# Side-chain swaps in a minibinder for a putative acyl dehydratase

The target is a putative acyl dehydratase from Pseudomonadota.

Target sequence: MTAAADRYFEDFAKGEVFPLAGITVTESQIIDFALRFDPQPFHLDREAAARSPMGGLVASGFHTLALSFRLFIDRGLFRACSIGGAGLADVRWIRPIRPGDTLGGRVTVIDTRPIPDARDRGIGRFLFEMFNQDEEPVLSYVGSVVLRRRPAAQEVAG

Starting binder sequence: PRPEDMTKEQNRELIAEYERQLKPLQKRWDAAWVDMMANGGVGNKEALAKLLGIMHQMMPISFALGHTEKVLKAKEEADAS

Predicted starting complex, target first:
């Protein structure tokens, strides 16, 4: 057990920054993801990809989006509080990810706001900024998540 | 012509043009995301295909933008030295 307490809506502060661990993306992962979700030649076929404007095999943009959220979930901050996604906006794919690249980055709390007439939850907005191993930007977006407020039972127990 | 063969001002104009092209596509992508999530999420294969189709229109422009920005930055750094 770590010393860190579970996080709830009230525990996220505007401007708070969460560094993300890195993950190396392999050719087999790129092909496997594309076979399931985004079966384009430039994600599946080295020869077609080499002839494409990409000049070689690249990960699906949907793959890099999924990895960015996975890396944030791995921080464990949403374990007790996340009810679900409320939106995903302003997505910008800046640079492709190629076999052998390492994806990492950071998440910054943009703001948190209550939901009118919902006393048990609010919305957090998070800026995802993803970089490769050379610190070049790869992907950015704003994710909104419905976050549970701290349960009232904790107040009675205290 | 390639951004490498253009002036800094020409590169700035090209960046602005890519940004103009991406803005309506970004709006369509955002709306498609909301629609997909309201109607079954990634399990709705037709909504997912629409979303990824918009992404595929965006990505060539977005990557060209990123490359042009990198070339412009390198030219600015070379002139500053």
């Amino acid at each position: 057990m770590t010393a860190a307490a579970d996080r709830y809506f009230e525990d996220f502060a505007k401007g708070e920054v969460f560094p993300l661990a890195g993950i190396t993306v392999t050719e087999s992962q790129i092909i496997d993801f594309a076979l399931r979700f985004d079966p384009q030649p430039f994600h599946l076929d080295r020869e077609a990809a080499a002839r494409s404007p990409m000049g070689g095999l690249v990960a699906s943009g949907f793959h890099t989006l999924a990895l960015s959220f996975r890396l944030f979930i791995d921080r464990g901050l949403f374990r007790a509080c996340s009810i679900g996604g409320a939106g995903l906006a302003d997505v910008r794919w800046i640079r492709p990810i190629r076999p052998g690249d390492t994806l990492g980055g950071r998440v910054t709390v943009i703001d948190t706001r209550p939901i009118p007439d919902a006393r048990d939850r609010g919305i957090g907005r998070f800026l995802f900024e993803m970089f490769n191993q050379d610190e070049e930007p790869v992907l950015s977006y704003v994710g909104s998540v419905v976050l549970r407020r701290r349960p009232a039972a904790q107040e009675v127990a205290g | 012509p390639r951004p490498e063969d253009m002036t800094k001002e020409q590169n700035r104009e090209l960046i602005a043009e890519y940004e103009r092209q991406l803005k309506p596509l970004q709006k369509r992508w955002d709306a498609a995301w909301v629609d997909m999530m309201a109607n079954g999420g990634v399990g709705n294969k037709e909504a997912l295909a629409k979303l990824l189709g918009i992404m595929h229109q965006m990505m060539p422009i977005s990557f060209a933008l990123g490359h042009t920005e990198k070339v412009l930055k390198a030219k600015e750094e070379a002139d500053a030295s």

All structures and binding outcomes here are computational predictions, and none has been measured.

## The helices facing target Trp93

Q: The first candidate changes binder aspartate 30 to leucine and methionine 55 to phenylalanine. Asp30 sits near the target's similarly charged Asp90, while Met55 rests against target Gly61, Phe62 and Trp93. How does it compare with the starting design?

A: The pair is expected to reduce affinity sharply, so the start remains the reference, meaning the best design so far. No reliable binding pose emerges. A rigid ring may fit poorly in methionine's space, but the effects of the swaps cannot be separated.

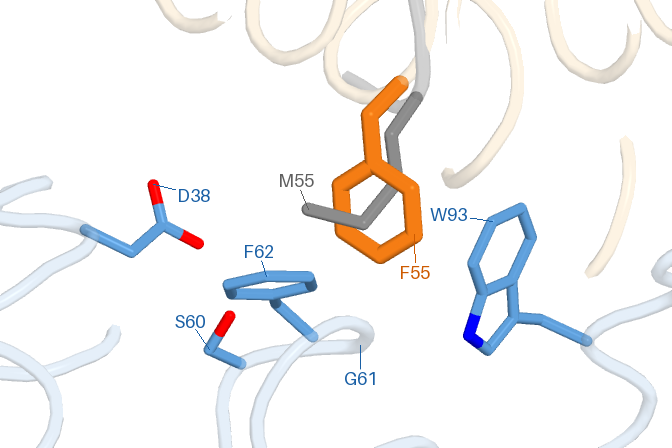
Methionine 55 to phenylalanine, overlaid on the reference pose, with the old side chain gray, the new one orange, and target Asp38, Gly61, Phe62 and Trp93 blue. Only one of the repeated predictions is pictured each time, with dashes for its possible hydrogen bonds; a bond that most other predictions lack is treated as absent in the text.

Q: What about binder methionine 55 to leucine alone, against the same target Gly61, Phe62 and Trp93?

A: Predicted affinity again falls steeply, and the binder's placement is uncertain. Leucine is hydrophobic too, so the site probably depends on methionine's flexible, unbranched shape.

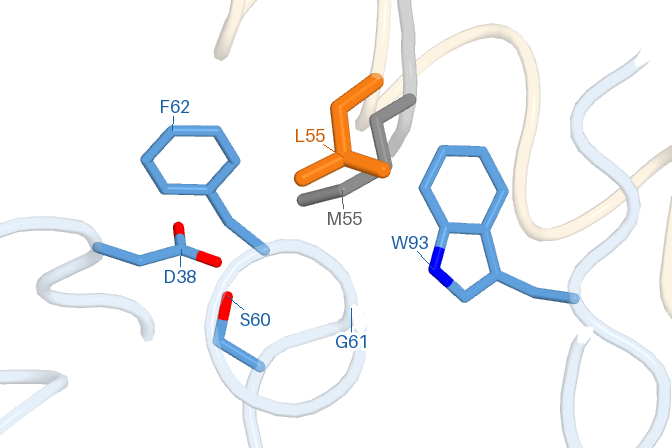
Methionine 55 to leucine, beside target Gly61, Phe62 and Trp93.

Q: Binder Phe63 touches target Met54 and the loop from Trp93 to Pro96, and binder Glu69 forms a salt bridge with target Arg92. What follows from swapping phenylalanine 63 to valine and glutamate 69 to tryptophan?

A: A large reduction in affinity is expected, with no dependable pose. The candidate gives up both a broad ring and a charge pair, and either loss could be responsible.

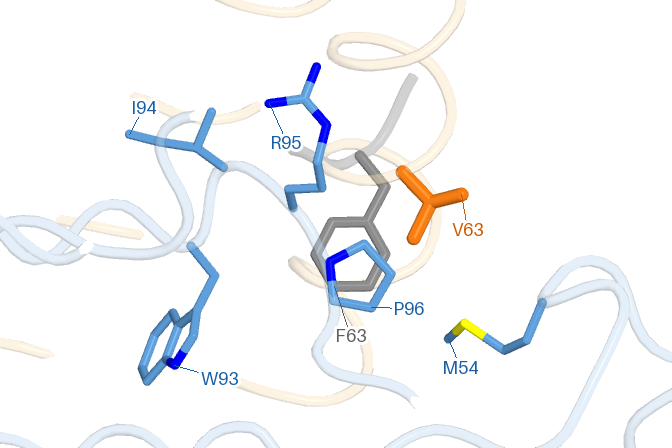
Phenylalanine 63 to valine, with target Met54 and Trp93 through Pro96.

Q: On the binder's first helix, Trp29 lies against target Leu65, Leu88, Val91 and Trp93. What does tryptophan 29 to phenylalanine do?

A: It is expected to enhance affinity greatly, and this candidate becomes the reference. Phe29 touches only target Val91 and Trp93. Elsewhere, binder Trp33 gains target Leu65, while binder His56 and Met59 lose target Phe42 and Gly61, respectively. The contacts alone do not explain the gain, though a smaller ring may let the helix settle more comfortably.

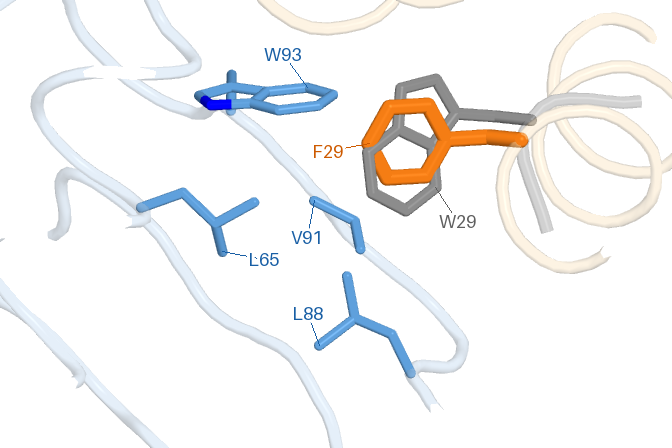
Tryptophan 29 to phenylalanine, among target Leu65, Leu88, Val91 and Trp93.

## Around target Phe62

Q: Binder Leu52, on the second helix, contacts target Asp38 and Phe62. How does leucine 52 to lysine fare?

A: Modelled affinity drops far below that of the reference, and no clear pose remains. Lysine could in principle pair with the aspartate, but burying its charge beside the aromatic ring likely costs more than it returns.

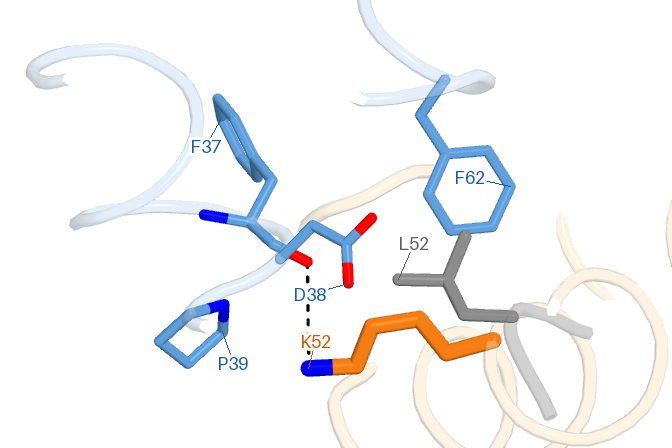
Leucine 52 to lysine, near target Phe37, Asp38 and Phe62.

Q: From the binder's loop, Val42 reaches target Phe37 and Phe62. What is the effect of valine 42 to tyrosine?

A: This swap is expected to reduce affinity severely. Tyr42 keeps target Phe62 but loses Phe37, while binder Met59 regains target Gly61. Compact valine seems better shaped to meet both rings.

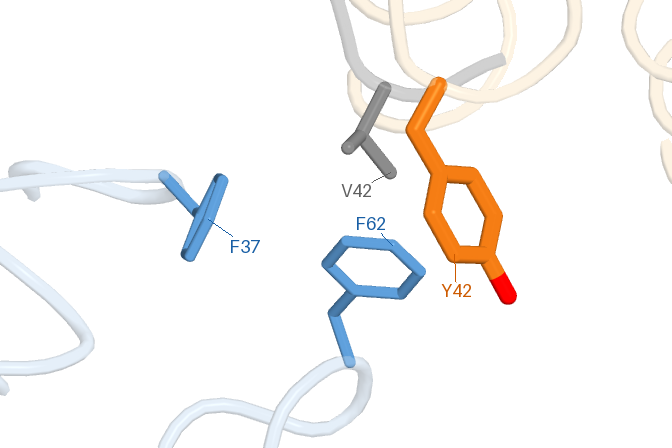
Valine 42 to tyrosine, beside target Phe37 and Phe62.

## The target's Leu88 to Pro96 stretch and neighboring surfaces

Q: Binder Phe29 touches target Val91 and Trp93, and binder His56 hydrogen-bonds to target Asp38 while leaning on target Gln40. What happens with phenylalanine 29 to histidine plus histidine 56 to asparagine?

A: Much weaker binding is predicted, without a trustworthy pose. One swap puts a polar ring on a hydrophobic patch, and the other may break a hydrogen bond. Either or both could matter.

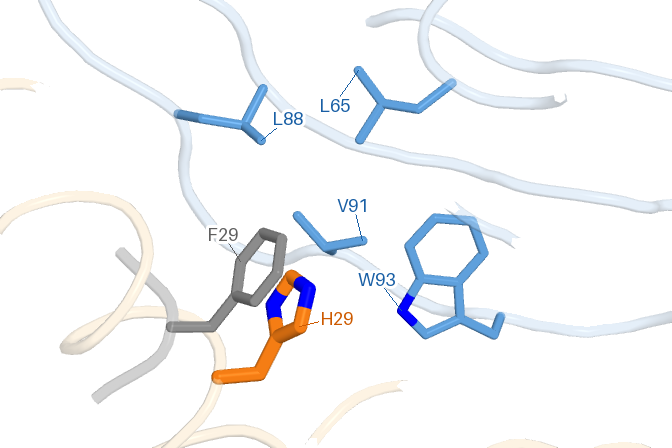
Phenylalanine 29 to histidine, with target Leu65, Leu88, Val91 and Trp93.

Q: The binder's Phe63 still covers target Met54 and Trp93 through Pro96. What comes of phenylalanine 63 to aspartate?

A: Affinity is expected to fall heavily, and the complex cannot be modelled with confidence. Even with target Arg95 nearby, a small charged group is probably a poor substitute for a ring lying across a largely nonpolar surface.

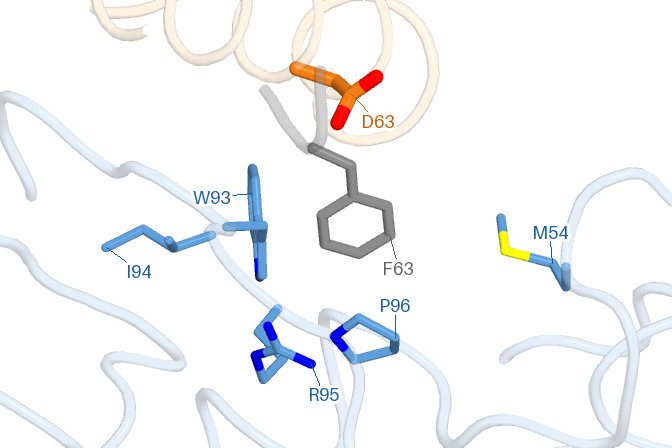
Phenylalanine 63 to aspartate, facing target Met54 and Trp93 through Pro96.

Q: Binder Gln26 touches target Asp90 and hydrogen-bonds to the backbone of target Val91. How does glutamine 26 to tyrosine compare?

A: The candidate is predicted to bind far more weakly and has no well-defined pose. A bulky ring likely cannot reproduce the amide's close approach to the backbone.

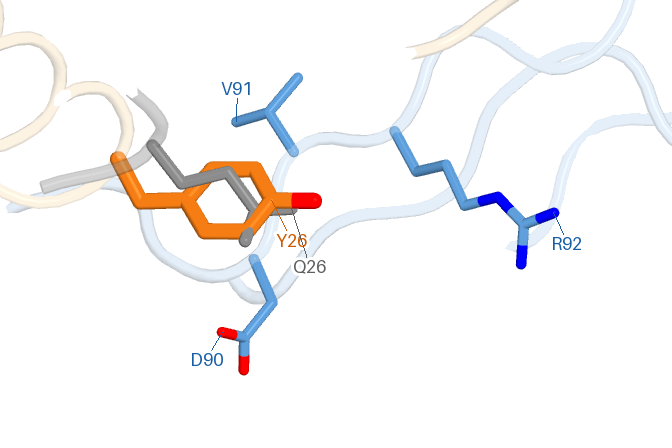
Glutamine 26 to tyrosine, near target Asp90, Val91 and Arg92.

Q: Binder Leu51 only grazes target Phe62. What does leucine 51 to lysine change?

A: It is expected to reduce affinity greatly, leaving the binding mode unresolved. So light a contact does not explain the loss. Leucine may support the binder's own fold, or a charge may be unwelcome this close to the target's ring.

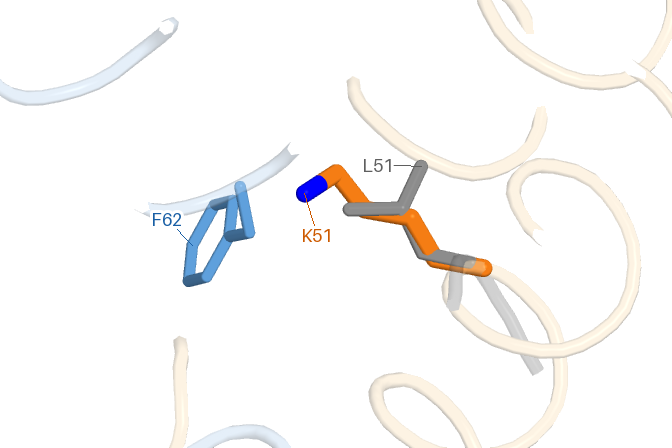
Leucine 51 to lysine, overlaid on the reference pose beside target Phe62.

Q: In the reference, binder Asp30 touches target Ala89 and lies close to target Asp90. What about aspartate 30 to serine?

A: Enhanced affinity is expected, and Ser30 joins Phe29 in the reference. The serine hydrogen-bonds to the backbone of target Leu88, and binder Phe29 now reaches target Leu65. The benefit plausibly comes from trading repulsion between negative charges for a hydrogen bond. The earlier leucine also removed the charge, but it had no hydroxyl and came with a swap at the sensitive binder Met55.

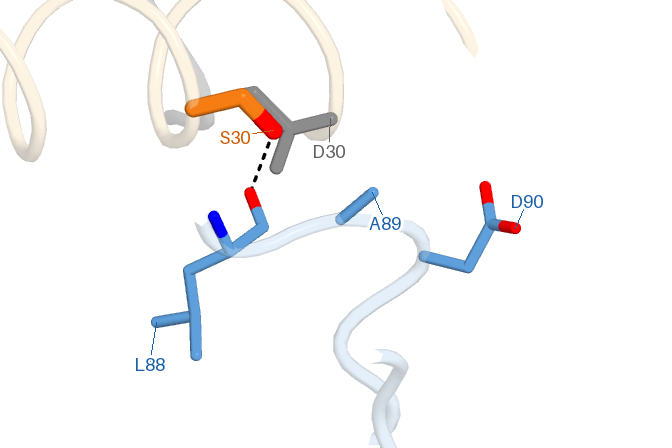
Aspartate 30 to serine, alongside target Leu88, Ala89 and Asp90.

## Hydrophobic contacts at target Phe62 and Leu88

Q: Binder Leu52 still sits against target Asp38 and Phe62. How does leucine 52 to isoleucine turn out?

A: Predicted affinity is essentially unchanged, so the reference keeps leucine. Ile52 holds target Phe62 but loses Asp38, while binder Leu48 gains target Phe37 and binder Met59 gains target Gly61. Together with the lysine result, this suggests that hydrophobic character matters more here than exact branching.

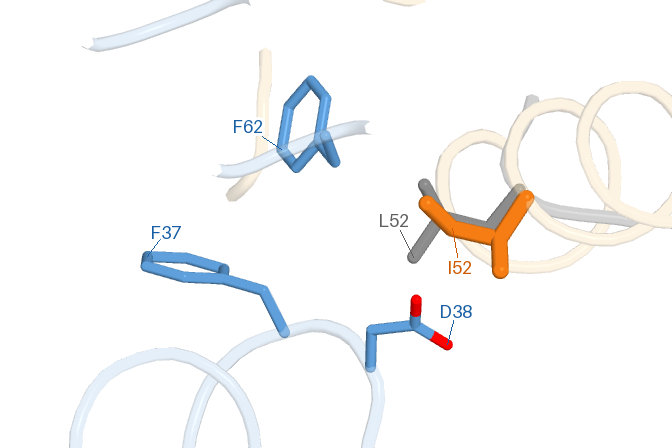
Leucine 52 to isoleucine, with target Phe37, Asp38 and Phe62.

Q: Binder Trp33 rests on Leu88, in a target strand. What is the effect of tryptophan 33 to phenylalanine?

A: Affinity is expected to stay about level, and the swap is not carried forward. Phe33 touches target Gly87 as well as Leu88, so tryptophan's larger ring system appears dispensable.

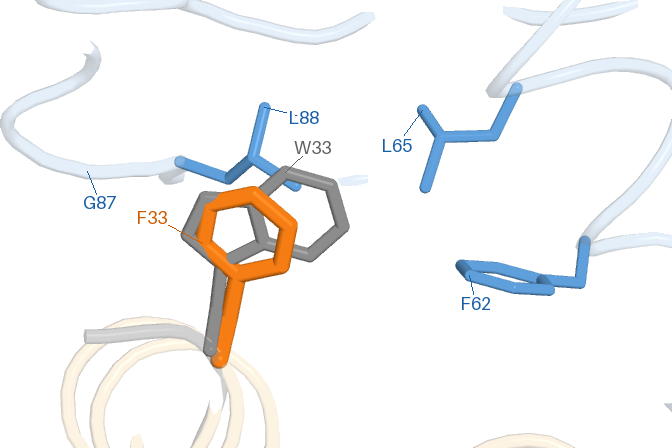
Tryptophan 33 to phenylalanine, near target Phe62, Leu65, Gly87 and Leu88.

Q: With binder Trp33 on target Leu88 and binder Met59 on target Trp93, what do tryptophan 33 to leucine and methionine 59 to leucine do together?

A: They are expected to enhance affinity, and both enter the reference. Each leucine keeps its predecessor's partner. Binder Gln26, Ser30 and Leu48 add packing against target Val91, Leu88 and Phe37, respectively, while binder Lys70 loses its salt bridge to target Glu136. The helices may sit more snugly, though neither swap can be credited alone.

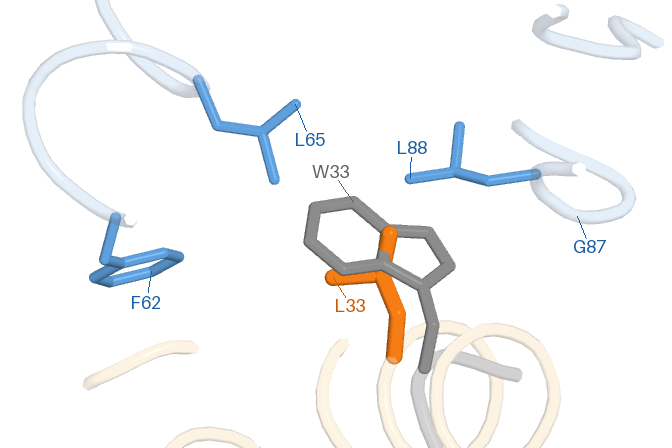
Tryptophan 33 to leucine, near target Phe62, Leu65, Gly87 and Leu88.

## Polar contacts and the target's Trp93 loop

Q: Binder His56 hydrogen-bonds to target Asp38 and touches target Gln40. What happens with histidine 56 to leucine?

A: A steep loss of affinity is predicted, and the binder finds no convincing pose. Leucine's side chain cannot form hydrogen bonds, so it probably leaves the target's aspartate without a partner.

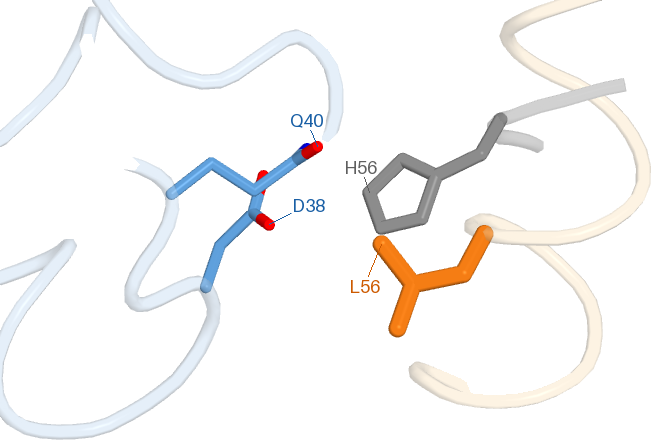
Histidine 56 to leucine, beside target Asp38 and Gln40.

Q: Binder Gln26 now lies against target Asp90 and Val91, still bonded to the latter's backbone. How does glutamine 26 to asparagine fare?

A: Little change in affinity is expected, and glutamine stays. Asn26 makes the same contacts, including the hydrogen bond. Given the tyrosine result, a modestly sized amide seems to matter more than its exact length.

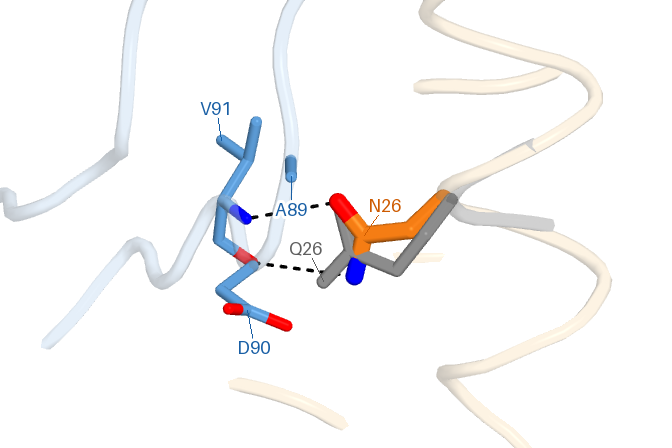
Glutamine 26 to asparagine, with target Ala89, Asp90 and Val91.

Q: In the current reference, binder Phe63 spans target Trp93, Ile94, Arg95 and Pro96. What does phenylalanine 63 to serine do?

A: It is expected to reduce affinity, so phenylalanine remains. Ser63 merely brushes target Trp93. As the valine and aspartate candidates also suggest, a small side chain probably leaves too much of this loop uncovered.

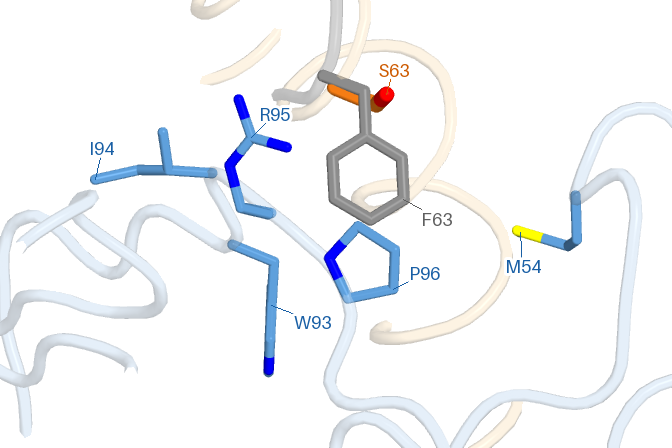
Phenylalanine 63 to serine, facing target Met54 and Trp93 through Pro96.

## The whole interface

The best design overall carries tryptophan 29 to phenylalanine, aspartate 30 to serine, tryptophan 33 to leucine and methionine 59 to leucine. Its interface is confidently modelled, and it is predicted to bind far more strongly than the start.

Final binder sequence: PRPEDMTKEQNRELIAEYERQLKPLQKRFSAALVDMMANGGVGNKEALAKLLGIMHQMLPISFALGHTEKVLKAKEEADAS

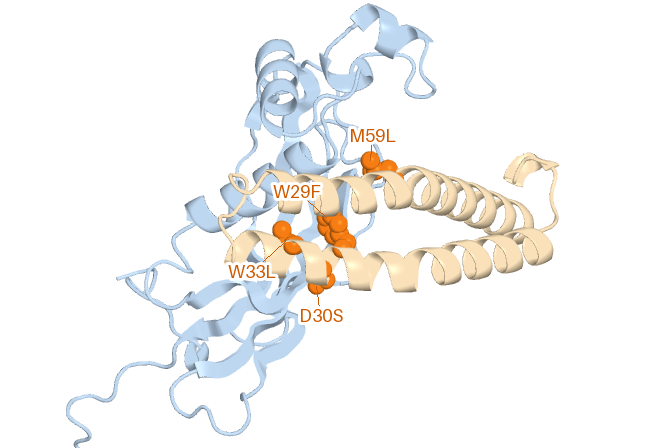
The final complex, with the target pale blue, the binder pale orange and the side chains that differ from the start as orange spheres.

The predictions favor well-fitted hydrophobic side chains around target Phe62, Leu88 and Trp93. On the binder, that means phenylalanine at 29 and 63, flexible methionine at 55, compact valine at 42, leucine at 51, and leucine or isoleucine at 52. Leucines at 33 and 59 are favored as a pair.

They also favor specific polar partners: an amide at binder position 26 for the backbone of target Val91, serine at 30 for the backbone of target Leu88, and histidine at 56 for target Asp38. Binder Ser62 keeps its hydrogen bond to the backbone of target Trp93, and binder Glu69 its salt bridge to target Arg92, although neither is tested alone.

By the same predictions, the binder should avoid lysine at 51 or 52, aspartate at 30, a small residue at 63, and leucine at 55 or 56. Extra bulk is no sure route to a better fit, since tyrosine at 26 or 42 and tryptophan at 29 are all strongly disfavored.